# Editing a nanobody against an Arthrobacter acylphosphatase

A tryptophan on a helix is the most distinctive residue of this site on acylphosphatase from an unclassified Arthrobacter. Beside it lie a phenylalanine, a methionine and, farther along, two glutamates. The binder is a nanobody, numbered sequentially along its chain rather than by an antibody scheme.

Target sequence: MAGHDGSASDSVRLDARVFGVVQGVGFRFWTMGKAEELGLTGEVKNLDDGSVAVVAEGPEPQVRDLLDWLNSGRTPGRVERVDNELSAAEGRFRGFNAR

Starting nanobody: QVQLVESGGGLVQAGDSLRLSCAASGRTSSIIFTAWFRQAPGKEREFVAAIFWSGGRTYYADSVRGRFTISKDNAKNTVNLRMNSLKSEDTAIYYCAAYARSPGGYPSSGGSNIYWGQGTQVTVSS

Backbone model:
């Protein structure tokens, strides 16, 4: 259990809700591309109110990099606000998918 | 680092088919996915379709599902959009875009990951 097992003990879960001009502009697919580059699992989903839900799991530095990117102004569309919460990873995702 | 060139646009009649191609050059092995967007005059650019290079997963906007097919040709580093049953509302400039891994590796390198082509016009007359 010492130090170098990066699977369960180091993994976090990001639950984010992204508001702005974020549907229909490719935002979900750029998020998938960024998550794949970072080695994260999870999903991104359009919500009925026009916002996007992002769930990402993996090592905390990479999960925080995704969150920084969502706030960076470098996404497609125009992100106006990101509500988010970090918690322990559940380990239930096999890749990163759009819904 | 990655250059994209669209081709295949033109003037067609409603009900016709058309095939767009997006040729990639440069650091093409770094491409994670390629997508098509379109922009009609006075409207915002909208997503049309995407294909991921690993695994070949595809995604479509609801407005084109069942009519358009995105595919890739790994040997030619191209992504194609076959557009069937075209309608006047499909008239737009079609843009190819790609998401590529950062050349310095991890995303903190500060480089752009999104590359765009210059677009190709598709006009569908009734």
């Amino acid at each position: 259990m010492a130090g170098h097992d990066g699977s369960a003990s180091d993994s976090v879960r990001l639950d984010a809700r992204v508001f702005g001009v974020v549907q229909g502009v490719g935002f979900r697919f750029w998020t998938m591309g960024k998550a794949e580059e970072l080695g994260l699992t999870g999903e991104v989903k359009n919500l009925d109110d026009g916002s996007v839900a992002v769930v990402a799991e993996g090592p905390e530095p990479q999960v925080r990099d995704l969150l920084d990117w969502l706030n960076s102004g470098r996404t497609p569309g125009r992100v106006e606000r990101v509500d988010n919460e970090l918690s322990a990873a559940e380990g239930r995702f096999r890749g990163f998918n759009a819904r | 680092q990655v250059q994209l060139v669209e081709s295949g646009g033109g003037l067609v009649q409603a009900g016709d088919s058309l095939r767009l191609s997006c040729a990639a050059s440069g650091r093409t092995s770094s491409i994670i996915f390629t997508a098509w967007f379109r922009q009609a005059p006075g409207k915002e650019r909208e997503f049309v379709a995407a294909i991921f290079w690993s695994g070949g997963r595809t995604y479509y906007a609801d407005s084109v599902r069942g009519r358009f097919t995105i595919s890739k040709d790994n040997a030619k580093n191209t992504v194609n959009l076959r557009m069937n049953s075209l309608k006047s509302e499909d008239t737009a400039i079609y843009y190819c875009a790609a998401y590529a891994r950062s050349p310095g590796g991890y995303p903190s390198s500060g480089g752009s990951n999104i590359y765009w082509g210059q677009g190709t016009q598709v006009t569908v007359s009734s």

All structures and outcomes here come from comparing computer-predicted interfaces, not from measurement. Edits always name binder residues. Each candidate is built on and compared with the best design so far, the incumbent.

1. The first candidate is A97P + Y106W, both in CDR3, where A97 touches target W30 and Y106 lies against target L38 and Q62. Predicted binding is essentially unchanged, so the starting design stays. P97 still meets W30, while W106 finds no lasting partner, suggesting that the tyrosine's contacts are dispensable in this setting.

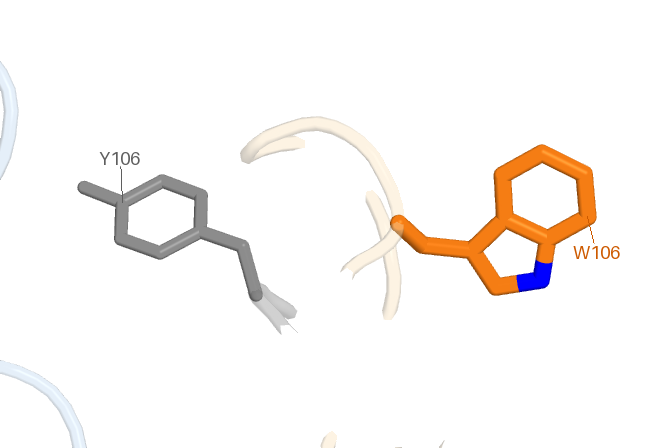
Y106W, with the old binder overlaid on the new pose and no target residue near enough to draw; close-ups show old side chains gray, new ones orange and target residues blue. Dashes in these pictures mark polar contacts in a single prediction; the text follows the consensus of the predictions, so the two can differ.

2. In R101S + S102A, the CDR3 arginine only grazes target E37, whereas the serine hydrogen-bonds to it, partly through the backbone. The pair is computed to be about neutral and is not kept. A102 loses those bonds, but S101 settles against E37, which may compensate.

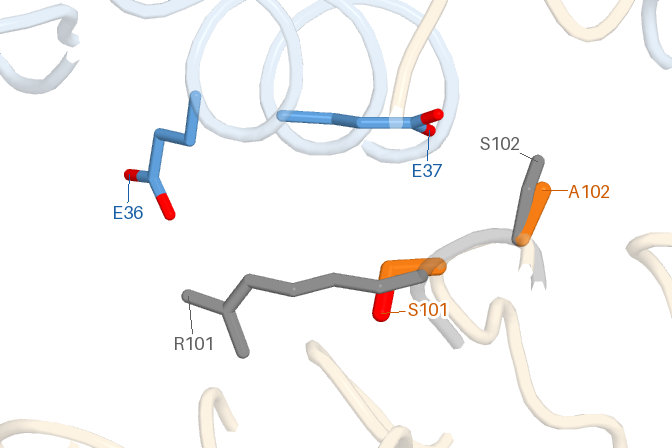
R101S + S102A with target E36 and E37.

3. F33S + F52P replaces two aromatic rings: F33 in CDR1 contacts target F29, W30 and G33, and F52 in CDR2 contacts target M32. Predicted binding is reduced. The model cannot place this candidate reliably, so its contacts offer no explanation, and neither edit can be blamed alone.

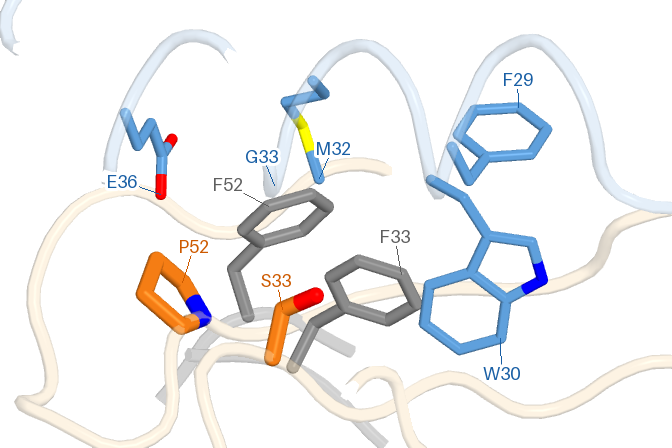
F33S + F52P with target F29, W30, M32, G33 and E36.

4. F33A alone trims the CDR1 ring that sits against target F29, W30 and G33. This is a predicted gain, and the candidate becomes the incumbent. A33 merely brushes W30, and binder S109 gains a backbone hydrogen bond to target R74. The ring may have crowded the helix, showing that a residue with many neighbors need not be helping.

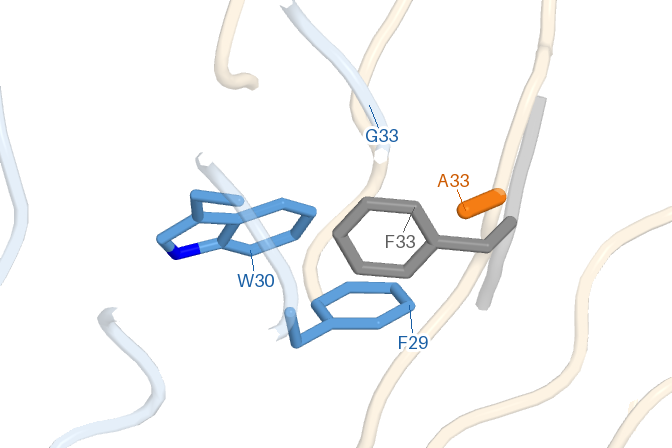
F33A with target F29, W30 and G33.

5. F52W enlarges the CDR2 side chain resting on target M32. The edit is predicted to impair binding and is dropped. W52 reaches target F29, M32, G33 and E36, even hydrogen-bonding to E36. These added contacts do not explain the loss, though the larger ring may fit with some strain.

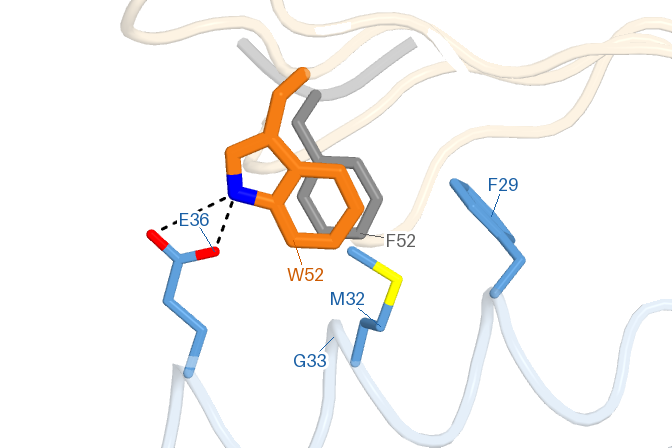
F52W with target F29, M32, G33 and E36.

6. T34P + R101S combines a CDR1 position that has no regular target partner with the CDR3 arginine, now lying against target E37. The combination is computed to be unfavorable. Neither new residue holds a contact, and binder I32, F47 and Y99 lose packing against target E36, F29 and E37, respectively. Proline may distort the backbone, but the edits are not separated here.

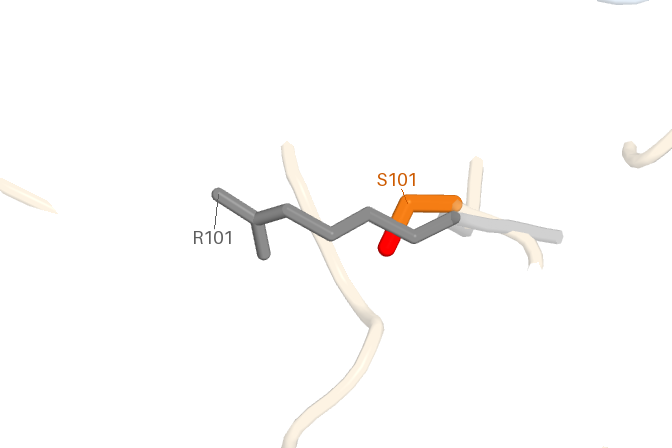
R101S, with the old binder overlaid on the new pose and no target residue near enough to draw.

7. Y59E puts a carboxylate in CDR2 where tyrosine covers target M32 and A98. The candidate is expected to be a weaker binder. E59 makes no stable contact, and hydrogen bonds from binder R57, S102 and S109 disappear. A charged group is probably a poor match for this nonpolar patch.

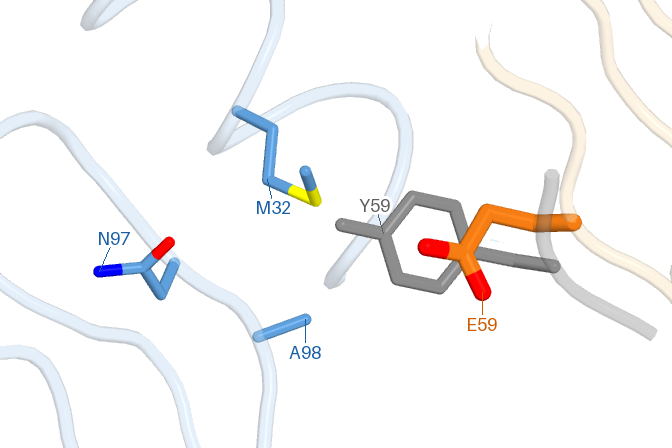
Y59E with target M32, N97 and A98.

8. G110V adds a branched side chain to a CDR3 glycine that just skims target R74. Predicted binding hardly moves, and the incumbent stands. V110 is equally marginal, so this position seems to lie at the rim of the interface.

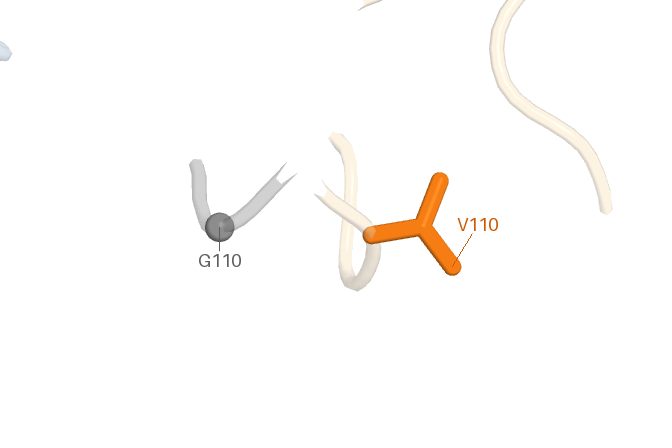
G110V, with the old binder overlaid on the new pose and no target residue near enough to draw.

9. Y99W alters a CDR3 tyrosine that spans target W30, G33, K34 and E37 and hydrogen-bonds to E37. The result is a large predicted loss. W99 keeps the first three neighbors but loses E37, while binder S102 loses its bonds to E37 and S109 its bond to target R74. Tyrosine's hydroxyl and narrower ring probably anchor the loop in a way tryptophan cannot.

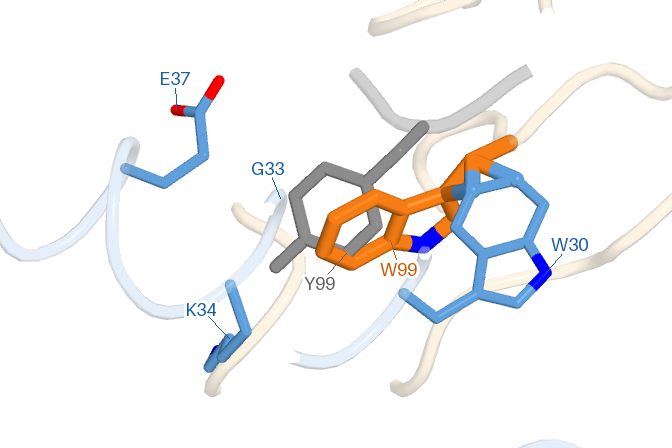
Y99W with target W30, G33, K34 and E37.

10. R57S shortens a CDR2 arginine that forms a salt bridge with target E36 and hydrogen bonds with target N97 and the F96 backbone. Predicted binding is about unchanged, and R57 stays. S57 retains none of these interactions. Perhaps they yield little net benefit, since exposed polar groups also bond well with water.

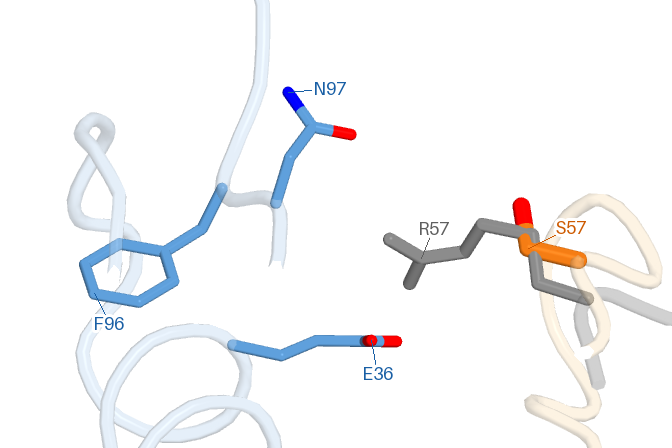
R57S with target E36, F96 and N97.

11. I114Q exchanges the CDR3 isoleucine beside target W30 for a longer, polar residue. Predicted binding is improved, making this the new incumbent. Q114 still leans on W30, while binder F37 gains contact with target F29, and P107 with target E37 and L38. An unbranched side chain may let the surrounding surfaces fit together better.

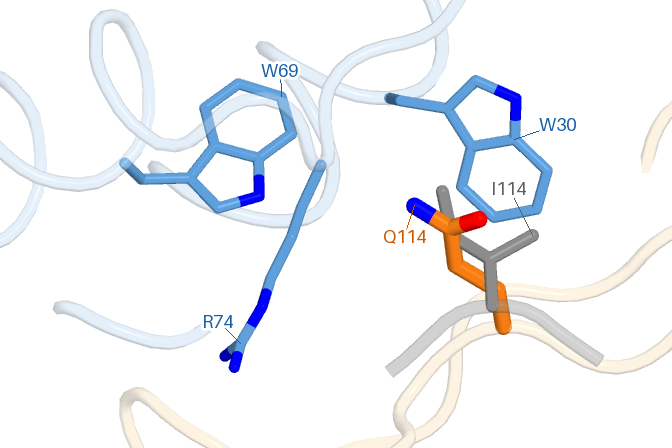
I114Q with target W30, W69 and R74.

12. P107Y replaces the CDR3 proline that touches target E37 and L38. The computed effect is negligible, so the edit is not adopted. Y107 hydrogen-bonds to target D65, and binder Y106 picks up L38 and D65, but binder R101 and N113 let go of E37. The loop seems to trade one set of contacts for another.

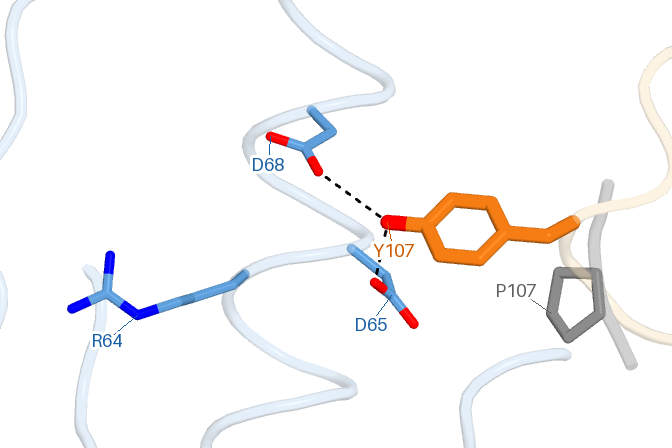
P107Y with target R64, D65 and D68, the old binder overlaid on the new pose.

13. A50L adds bulk to a CDR2 alanine facing target F29. It is predicted to impair binding. L50 still touches F29, but binder A33, A35 and F37 no longer do. Leucine probably takes up room that the target's ring needs to nestle among these residues.

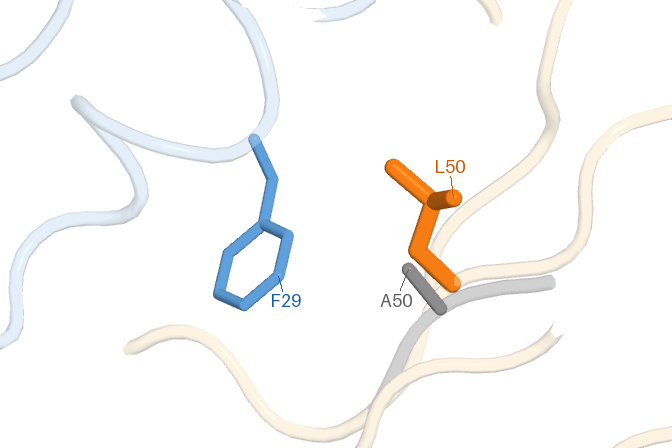
A50L with target F29.

14. G111E introduces a charge at a CDR3 glycine with no consistent target contact. There is no appreciable predicted change, and the incumbent remains. E111 also lacks a partner and presumably faces solvent, although binder R101 slips off target E37.

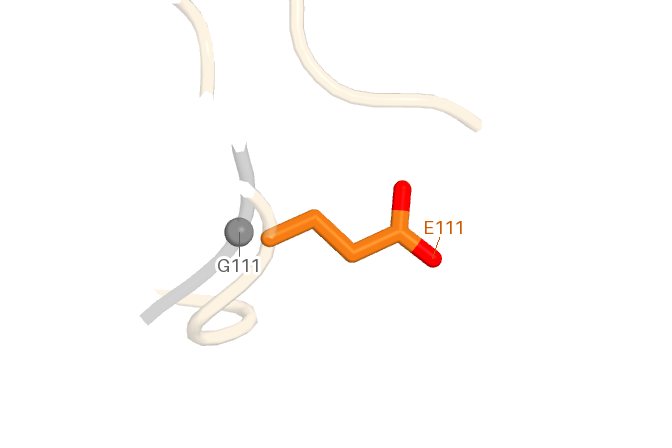
G111E, with no target residue near enough to draw.

15. A100H places a ring at a CDR3 alanine that only lightly meets target E37. This candidate is expected to be a much weaker binder. H100 gains no partner, binder P107 leaves E37, and binder R57 and Y59 lose hydrogen bonds to target F96 and N97. Effects reaching into CDR2 suggest that the added bulk shifts the whole pose.

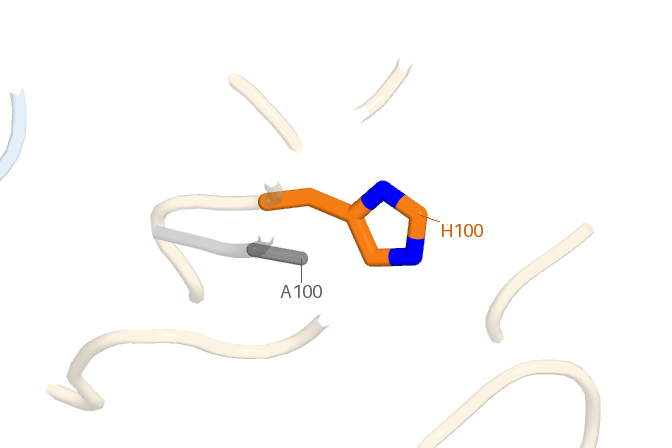
A100H, with no target residue near enough to draw.

16. P107N substitutes a small amide for the proline against target E37 and L38. Predicted binding stays about level, and the edit is set aside. N107 has no persistent contact, but binder Y106 moves onto target L38 and hydrogen-bonds to target Q62, again apparently making up for the proline.

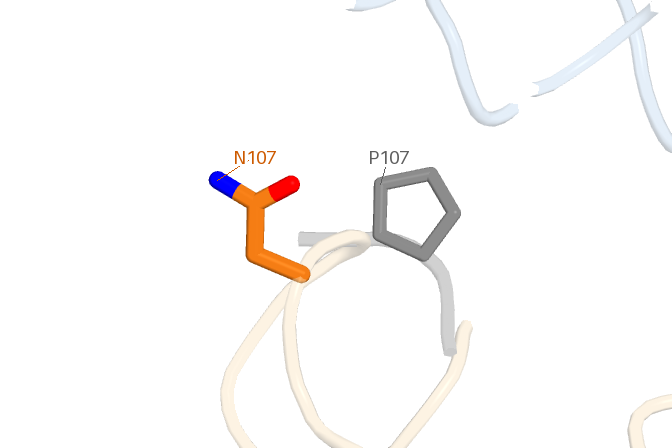
P107N, with the old binder overlaid on the new pose and no target residue near enough to draw.

17. Y59M + P107K edits both CDR2 and CDR3. Y59 covers target M32 and A98 and hydrogen-bonds to target N97, while P107 touches target E37 and L38. The pair is computed to be favorable and becomes the incumbent. M59 keeps M32 and A98 and adds target R28 and F29. K107 only skirts target D65, but binder Y106 engages E37, L38 and Q62. Flexible, nonpolar methionine plausibly suits its patch, though neither edit is tested alone.

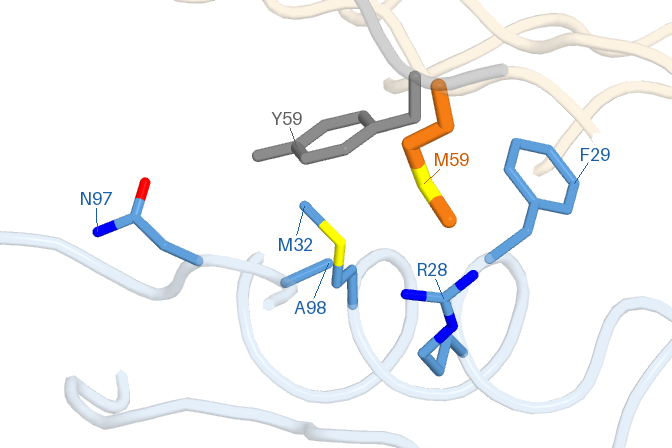
Y59M with target R28, F29, M32, N97 and A98.

18. S112N changes a CDR3 serine that stays largely clear of the target. Predicted binding is effectively unchanged, so S112 is retained. N112 makes no regular contact either, as expected for a position outside the interface.

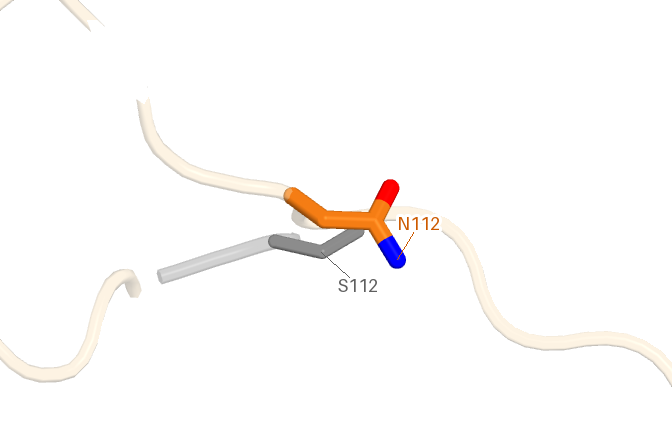
S112N, with no target residue near enough to draw.

19. Q114V puts a short, branched side chain in place of the CDR3 glutamine against target W30. The outcome is a predicted loss. V114 still touches W30, so the contacts alone do not explain it. Valine and isoleucine both branch next to the backbone, however, and that shape may fit here less well than glutamine's.

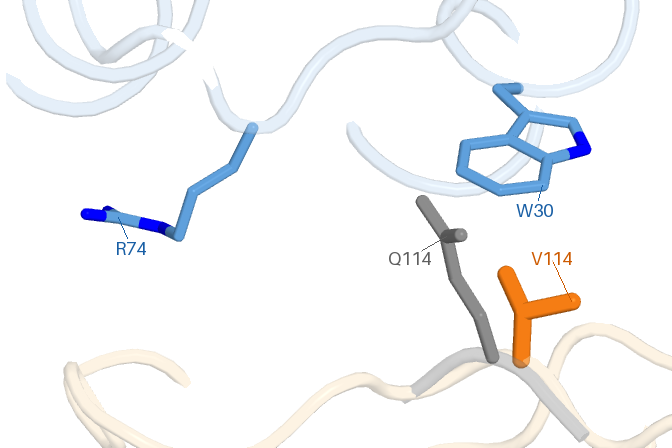
Q114V with target W30 and R74.

The best design overall is candidate 17, carrying F33A + Y59M + P107K + I114Q. Its interface is modelled with confidence, and it is predicted to bind far better than the starting nanobody.

Final nanobody: QVQLVESGGGLVQAGDSLRLSCAASGRTSSIIATAWFRQAPGKEREFVAAIFWSGGRTMYADSVRGRFTISKDNAKNTVNLRMNSLKSEDTAIYYCAAYARSPGGYKSSGGSNQYWGQGTQVTVSS

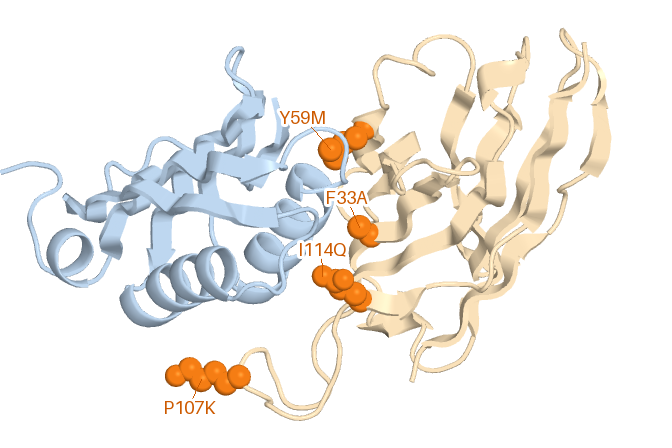
The final complex, with the target pale blue, the binder pale orange and side chains that differ from the start as orange spheres.

The predictions favor a binder that makes room for target F29 and W30. Small residues at binder positions 33 and 50 accommodate F29, with framework F37 and F47 alongside and F47 making a backbone hydrogen bond to target G24. Around W30 sit binder F37, A97, Y99, W116 and Q114, the last preferred over isoleucine or valine. Target M32 is best served by phenylalanine at binder position 52 and an uncharged, largely nonpolar residue at 59. Target E37 calls for tyrosine at binder position 99, with a small neighbor at 100.

Binder positions 107 and 110 to 112 tolerate the changes tried, and the R57 salt bridge appears optional. The predictions disfavor a carboxylate at binder position 59 and added bulk at 50, 52, 99 and especially the alanine at 100; along with the larger ring at 99, that last change brings the steepest predicted losses.